The binder, a nanobody, covers a patch of helices, loops and exposed β-strand on an alpha/beta hydrolase fold protein from Hyphomicrobiales. All structures and outcomes described here are computational predictions focused on the interface, not measurements.

Target sequence: MDSAFIEPTLDAGAAVGQLVLVPGLGCTEQLFAGQVCRLARHSRVRFADTRRDDTIAGMARRLLEEVDGPFALAGLSMGGYVAMEVVRQAPSRVTRLALLDTTAAPDAESAREFRLKLSDLALRGHLDEVHEALWPRLVAPSRRDDAVLEGQVYSMLVATGGAAFARQQNAIIGRADSRPVLEGVAVPTLIVVGSEDIVTPVATAAEMAGLVPGARLTVVEGSGHLSTMEAAATVADAMEEWLTH

Starting binder: EVQLVESGGGVVQPGGSLRLSCAASGFTSSIDVSYWYRQAAGIERELIAAILNDGSTFYVDSVKGRFTISRDNSENTMYLQMNSLRAEDTGLYYCARLHDVSPRNPGYRVFEPSWGQGTLVTVSS

The predicted pose of the binder on its target:
Amino acid sequence: MDSAFIEPTLDAGAAVGQLVLVPGLGCTEQLFAGQVCRLARHSRVRFADTRRDDTIAGMARRLLEEVDGPFALAGLSMGGYVAMEVVRQAPSRVTRLALLDTTAAPDAESAREFRLKLSDLALRGHLDEVHEALWPRLVAPSRRDDAVLEGQVYSMLVATGGAAFARQQNAIIGRADSRPVLEGVAVPTLIVVGSEDIVTPVATAAEMAGLVPGARLTVVEGSGHLSTMEAAATVADAMEEWLTH
Amino acid sequence: EVQLVESGGGVVQPGGSLRLSCAASGFTSSIDVSYWYRQAAGIERELIAAILNDGSTFYVDSVKGRFTISRDNSENTMYLQMNSLRAEDTGLYYCARLHDVSPRNPGYRVFEPSWGQGTLVTVSS
Repeated sequence: MDSAFIEPTLDAGAAVGQLVLVPGLGCTEQLFAGQVCRLARHSRVRFADTRRDDTIAGMARRLLEEVDGPFALAGLSMGGYVAMEVVRQAPSRVTRLALLDTTAAPDAESAREFRLKLSDLALRGHLDEVHEALWPRLVAPSRRDDAVLEGQVYSMLVATGGAAFARQQNAIIGRADSRPVLEGVAVPTLIVVGSEDIVTPVATAAEMAGLVPGARLTVVEGSGHLSTMEAAATVADAMEEWLTH
Repeated sequence: EVQLVESGGGVVQPGGSLRLSCAASGFTSSIDVSYWYRQAAGIERELIAAILNDGSTFYVDSVKGRFTISRDNSENTMYLQMNSLRAEDTGLYYCARLHDVSPRNPGYRVFEPSWGQGTLVTVSS
């Protein structure tokens, strides 16, 4: 005879349902490894596939096609651009929003040449050179000599691959201004930024917090751009609070 | 308890000027980010200007070049200088400031906005 296990949602009190996590440029689901076990206690965790599209709008469309029904949504960096575009395309699908180490602004003109240079290196198979160029910007100065963290970050870039990396860079270059999207957000919203983030600094996160009046801004002291890895327990605490309250 | 009190609203002719003030008390600041919002009748409250802890400022396009946000830390007061006022600038003006709501926890700080009650600006002939 059939014996069913008790559904996890019965333990949570308030059923959150599903949570979609969106990785950043050159990242995999490993970006969220420090949070997944905590978050999975409350929601069915899914990861967006950002490797097959060359526009933020396309990545958002794919996410919406591959996930049924409403979901909580969290994105880091490029994944935050995707998350905000999902809100633009289908606002009623997103029940909670988390924006991690990201910006709502469009890409800076001054960044284009550097992105195209890295894309060319990636397409030629020089992912070690791409990593060397990005690594000092990605983490707090105190973490730059952390060989374990560096190995994990490099492994994500390799797993992403050069062609997907180049598509992701094209998506970033062409992204829309998402600041108008944030003005309309009424769902519970978390904004996380590392205090040492030089890619998307605290000022950028404060702009997003001003655009979403109900948002909570969490500043992770001593973290750079990869707060989910650099301060895994701290970010897990903030995300679990956001997801369950 | 944190508190924000706006003042300086009133009635002014098109093309005129007003200076709004926002007095703050009770804030503990490791991040000192302050905002001005405006709410016209029947419209959602919108961010119009911000001043950040590094002194940088942000303005929406509709007020750029006409409005100036500033801060006097010695008086714990924020200002909005509003020049070249237009009829569409009529509304209730709110200040807001990020308020540290963290429990004592080495490693991170949590911030939420706190709001004033608003000051009315009317631009009419």

Residues are numbered sequentially along each chain, not by an antibody scheme. At the start, binder G107, R109 and F111 in CDR3 form backbone hydrogen bonds with target E221, V219 and L217, while CDR1, CDR2 and framework residues cover the helical stretch from target A203 to L211. Each variant is made from, and compared with, the best design so far, called the incumbent.

The mutation P113->D replaces a CDR3 proline that grazes target P213 and A215. The binder is predicted to be far looser than the incumbent, and the mutation is dropped. No reliable pose emerges, but a carboxylate may be poorly accommodated beside these nonpolar residues.

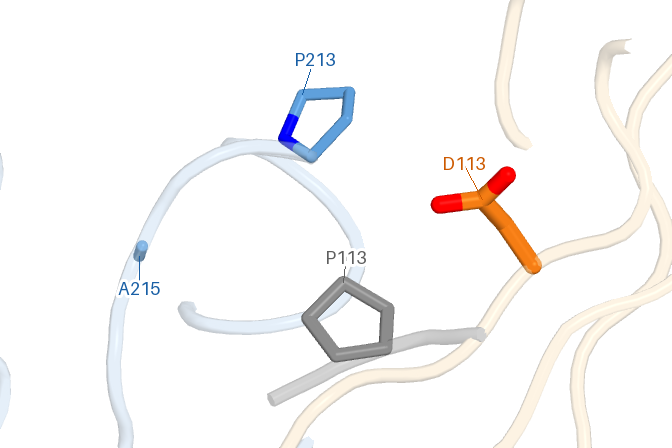
P113->D is laid onto the earlier pose near target P213 and A215, with the old side chain gray, the new one orange and target residues blue. The close-ups each come from a single predicted structure, whose polar contacts are dashed; the text goes by what most predictions agree on, which may be fewer bonds.

D100->E + P103->S alters two CDR3 residues that have no lasting contact with the target. This variant is expected to bind more avidly and becomes the incumbent. Neither new residue makes steady contact, but binder N105 gains a hydrogen bond to target D237, binder Y108 reaches target A238, and binder R109 forms a salt bridge with target E221. Binder W115 leaves target P213. The loop may settle differently, though neither mutation can be credited alone.

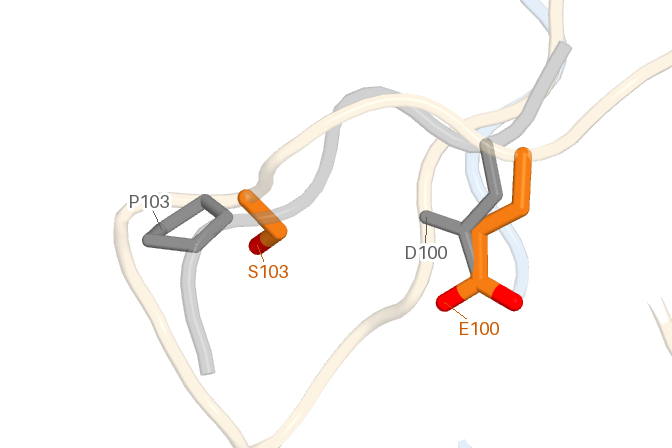
D100->E + P103->S is shown with no target residue close enough to draw.

Y35->A removes a CDR1 side chain that hydrogen-bonds to the backbone of target A206 and rests on G210. The modelled grip loosens, so Y35 stays. Alanine makes no lasting contact, and the pose shifts: binder V33, Y37 and L47 lose interactions with target A206, G210 and L211, respectively, while new framework contacts form with target E207 and P180. The tyrosine probably holds the binder in register on the helix.

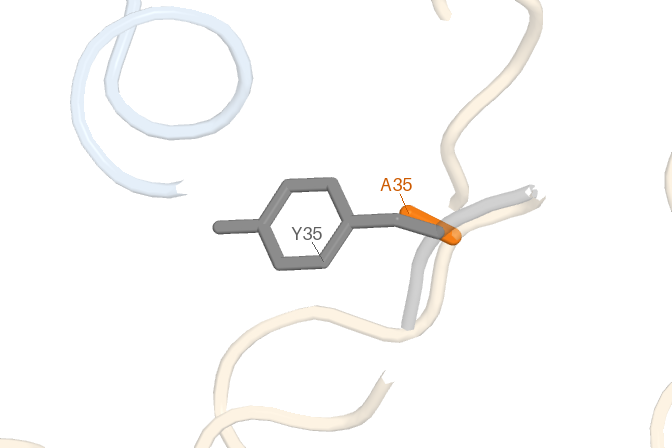
Y35->A is shown with the old binder laid onto the new pose and no target residue near enough to draw.

F58->G + F111->E changes a CDR2 ring lying against target E207 and a CDR3 residue that pairs with the backbone of target L217 and contacts V219. The prediction is a large reduction in binding, and the pair is discarded. The variant cannot be placed with confidence. Lost packing at either site, or a charge beside the hydrophobic strand residues, could be responsible.

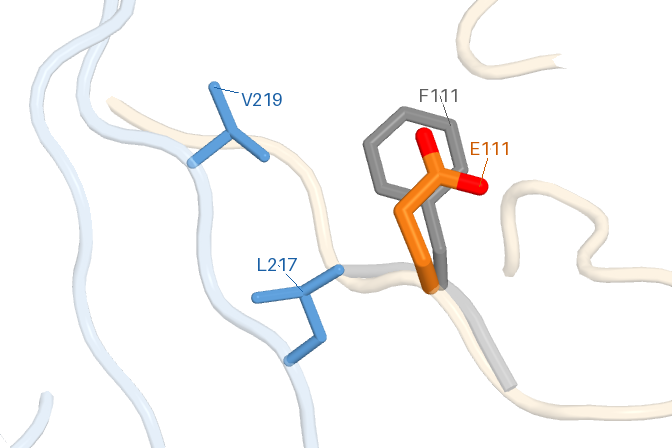
F111->E is shown with target L217 and V219.

G107->S adds a side chain to the CDR3 glycine whose backbone bonds to that of target E221. The computed complex is far less stable, and glycine is retained. Serine touches target T234, but the backbone bond is gone, suggesting that this pairing needs the small size or conformational freedom of glycine.

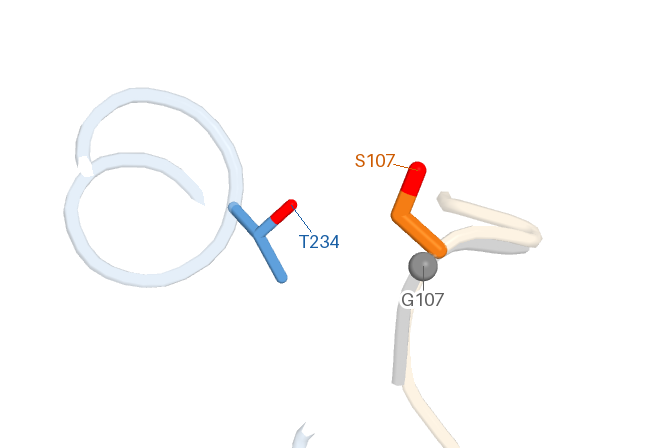
G107->S is shown with target T234.

V110->T exchanges a methyl group for a hydroxyl in a CDR3 residue lying against target R216. The binder is predicted to be tighter and becomes the incumbent. Threonine keeps the same partner, so the contacts do not explain the gain, although a polar group may suit the surroundings of an arginine better.

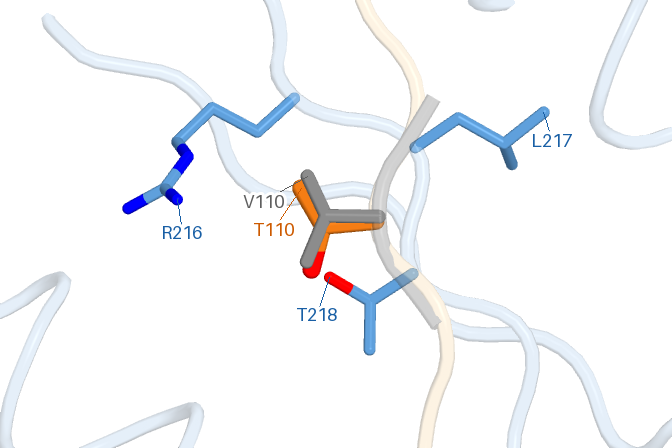
V110->T is shown with target R216, L217 and T218.

N105->I + P113->A replaces the CDR3 asparagine bonded to target D237 and the proline that brushes target P213. This binder is expected to bind far less avidly and is set aside. No dependable pose is available. Isoleucine cannot supply the side-chain hydrogen bond, a plausible cost, but its effect cannot be separated from that of the alanine.

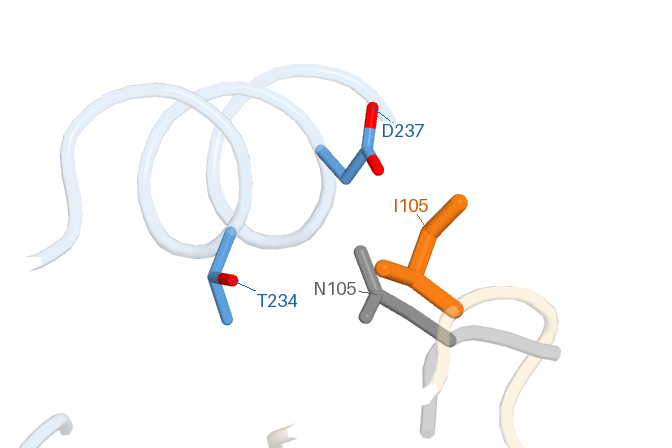
N105->I is shown with target T234 and D237.

N53->Q + Y108->F affects two loops. In CDR2, N53 contacts target A203 and hydrogen-bonds to its backbone; in CDR3, Y108 lies across target T218, V220, T234 and A238 and bonds to E241. The predicted grip loosens greatly, and the incumbent stands. Glutamine has no steady partner, while phenylalanine keeps the packing but lacks the bond to target E241. Either loss could matter.

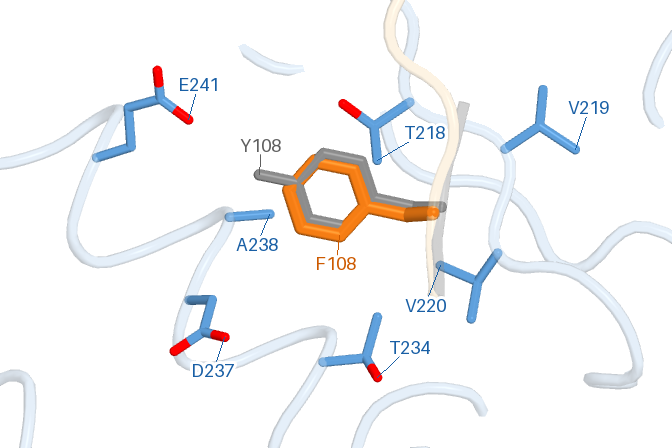
Y108->F is shown with target T218, V219, V220, T234, D237, A238 and E241.

F58->K substitutes lysine for the CDR2 ring that rests on target E207. The mutation is predicted to enhance binding and is carried forward. Lysine lies against the same glutamate. A flexible, positive side chain probably suits this acidic neighbor better, although no salt bridge is seen and target R179, of like charge, is nearby.

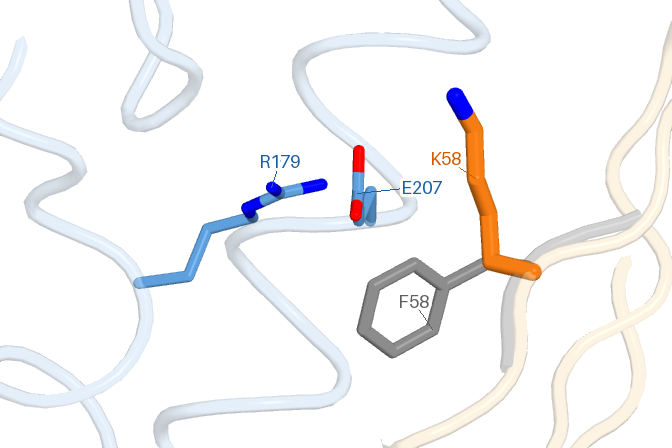
F58->K is shown with target R179 and E207.

K58->Y puts a hydroxyl-bearing ring in place of that lysine against target E207. The modelled complex is far less stable, so K58 remains. Tyrosine still touches the glutamate, but binder L52 loses target A206 and E207, and binder N53 loses its hydrogen bond to target A203. The bulky ring may unseat the rest of CDR2.

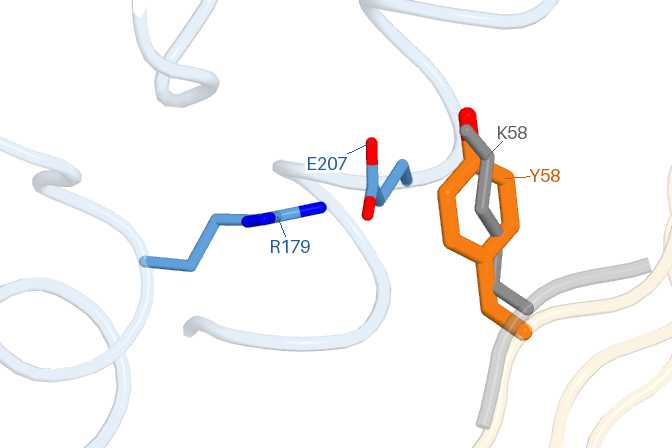
K58->Y is shown with target R179 and E207.

L52->I moves the branch point of a CDR2 side chain that spans target A203, A206 and E207. The binder is predicted to be much looser, and leucine is kept. Isoleucine reaches only A203, and binder N53 and D54 both lose hold of that target residue. Branching next to the backbone apparently spoils the fit of the loop against the helix.

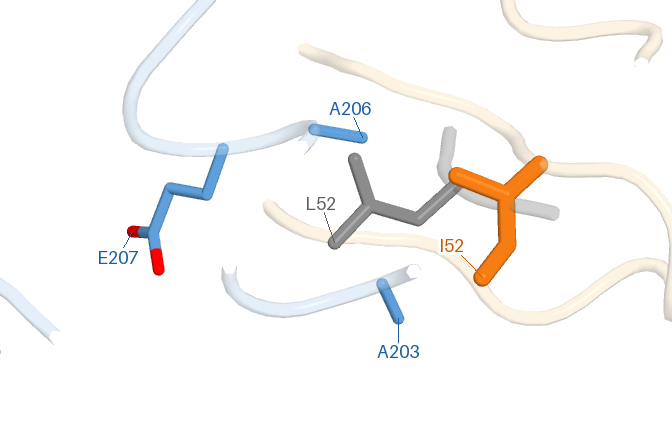
L52->I is shown with target A203, A206 and E207.

F111->L trims the CDR3 residue that pairs with the backbone of target L217 and leans on V219. This variant is expected to bind about as avidly as the incumbent and is not adopted. Leucine preserves the backbone bond and packs against target L217 instead. Binder I31 and Y37 gain contacts with target V219 and P213, while binder T110 loses a hydrogen bond that it makes to target T218 in the incumbent. These changes may offset one another, and an aromatic ring seems dispensable here.

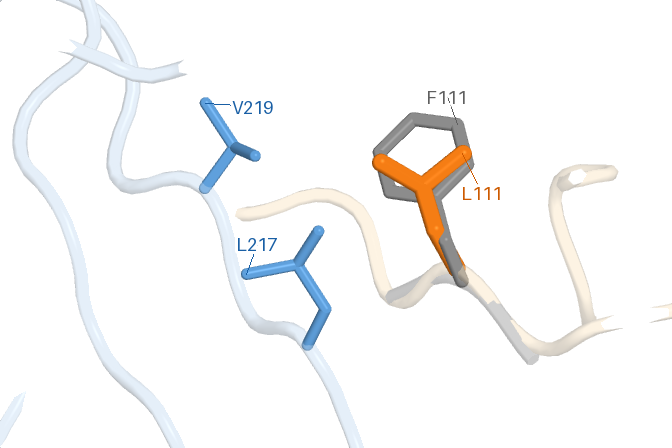
F111->L is shown with target L217 and V219.

P113->I introduces a larger hydrophobic side chain where the CDR3 proline only skims target P213. The computed complex is more stable, and this variant becomes the incumbent. Isoleucine sits fully against target P213, although the bond from binder T110 to target T218 is lost. Added nonpolar contact is a likely explanation, consistent with the poor result for aspartate at this position.

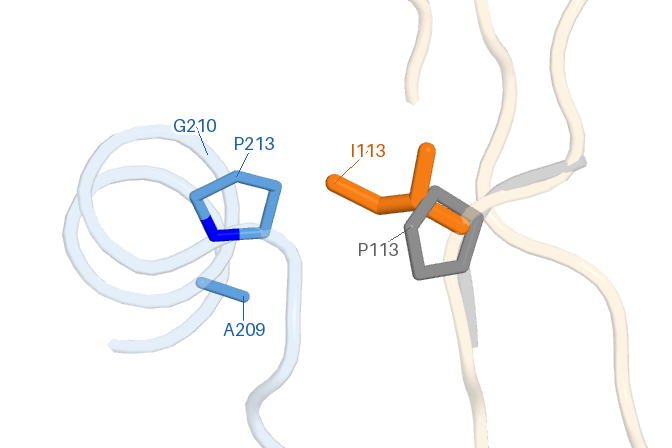
P113->I is shown with target A209, G210 and P213.

N53->Q, now on its own, lengthens the CDR2 amide that touches target A203 and bonds to its backbone. The prediction is reduced binding, and asparagine is retained. Glutamine contacts target V202 and A203 but makes no hydrogen bond there. The extra methylene probably misplaces the amide, which may also have contributed when this mutation accompanied Y108->F.

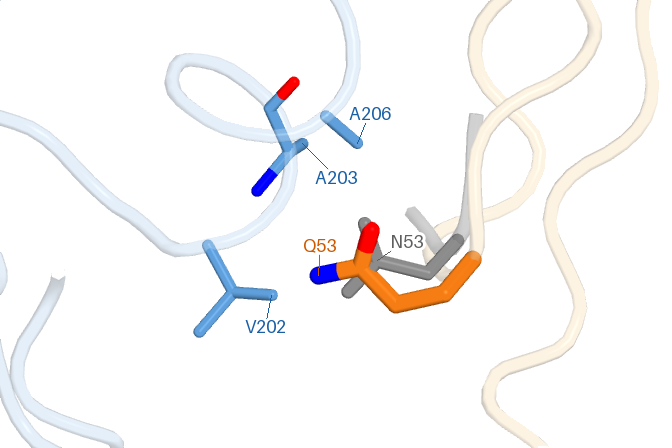
N53->Q is shown with target V202, A203 and A206.

The best design overall carries F58->K + D100->E + P103->S + V110->T + P113->I and is predicted to bind far better than the starting nanobody, with a confidently modelled interface.

Final binder: EVQLVESGGGVVQPGGSLRLSCAASGFTSSIDVSYWYRQAAGIERELIAAILNDGSTKYVDSVKGRFTISRDNSENTMYLQMNSLRAEDTGLYYCARLHEVSSRNPGYRTFEISWGQGTLVTVSS

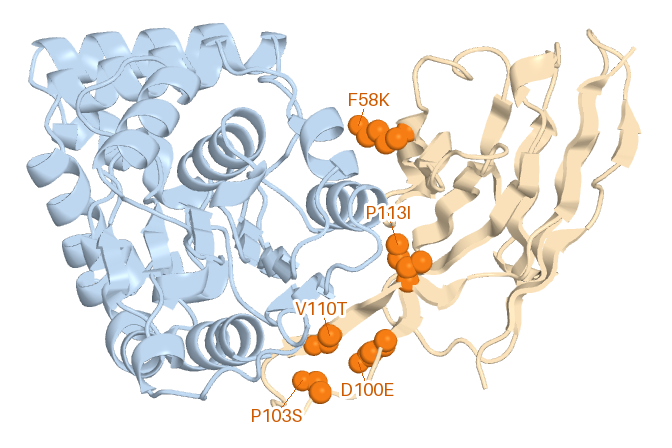
The whole final complex shows the target in pale blue and the binder in pale orange, with side chains that differ from the start as orange spheres.

Against this target, the predictions favor a CDR3 whose backbone pairs with target L217, V219 and E221. Within that loop they favor glycine at 107, threonine at 110 beside target R216, a hydrophobic phenylalanine or leucine at 111, and isoleucine at 113 against target P213. Binder N105 and Y108 extend the interface to target D237 and A238, but neither is tested alone, and the benefit of binder E100 and S103 is established only for the pair.

On the helical stretch, the predictions favor binder Y35 and N53, which hydrogen-bond to the target backbone, as does the untested Y37. They also favor leucine at binder position 52 and lysine over an aromatic ring at 58, next to target E207. They disfavor aspartate at 113, serine at 107, truncation at 35, β-branching at 52 and a longer amide at 53. Even conservative substitutions appear costly on this surface when they disturb a hydrogen bond to the target backbone.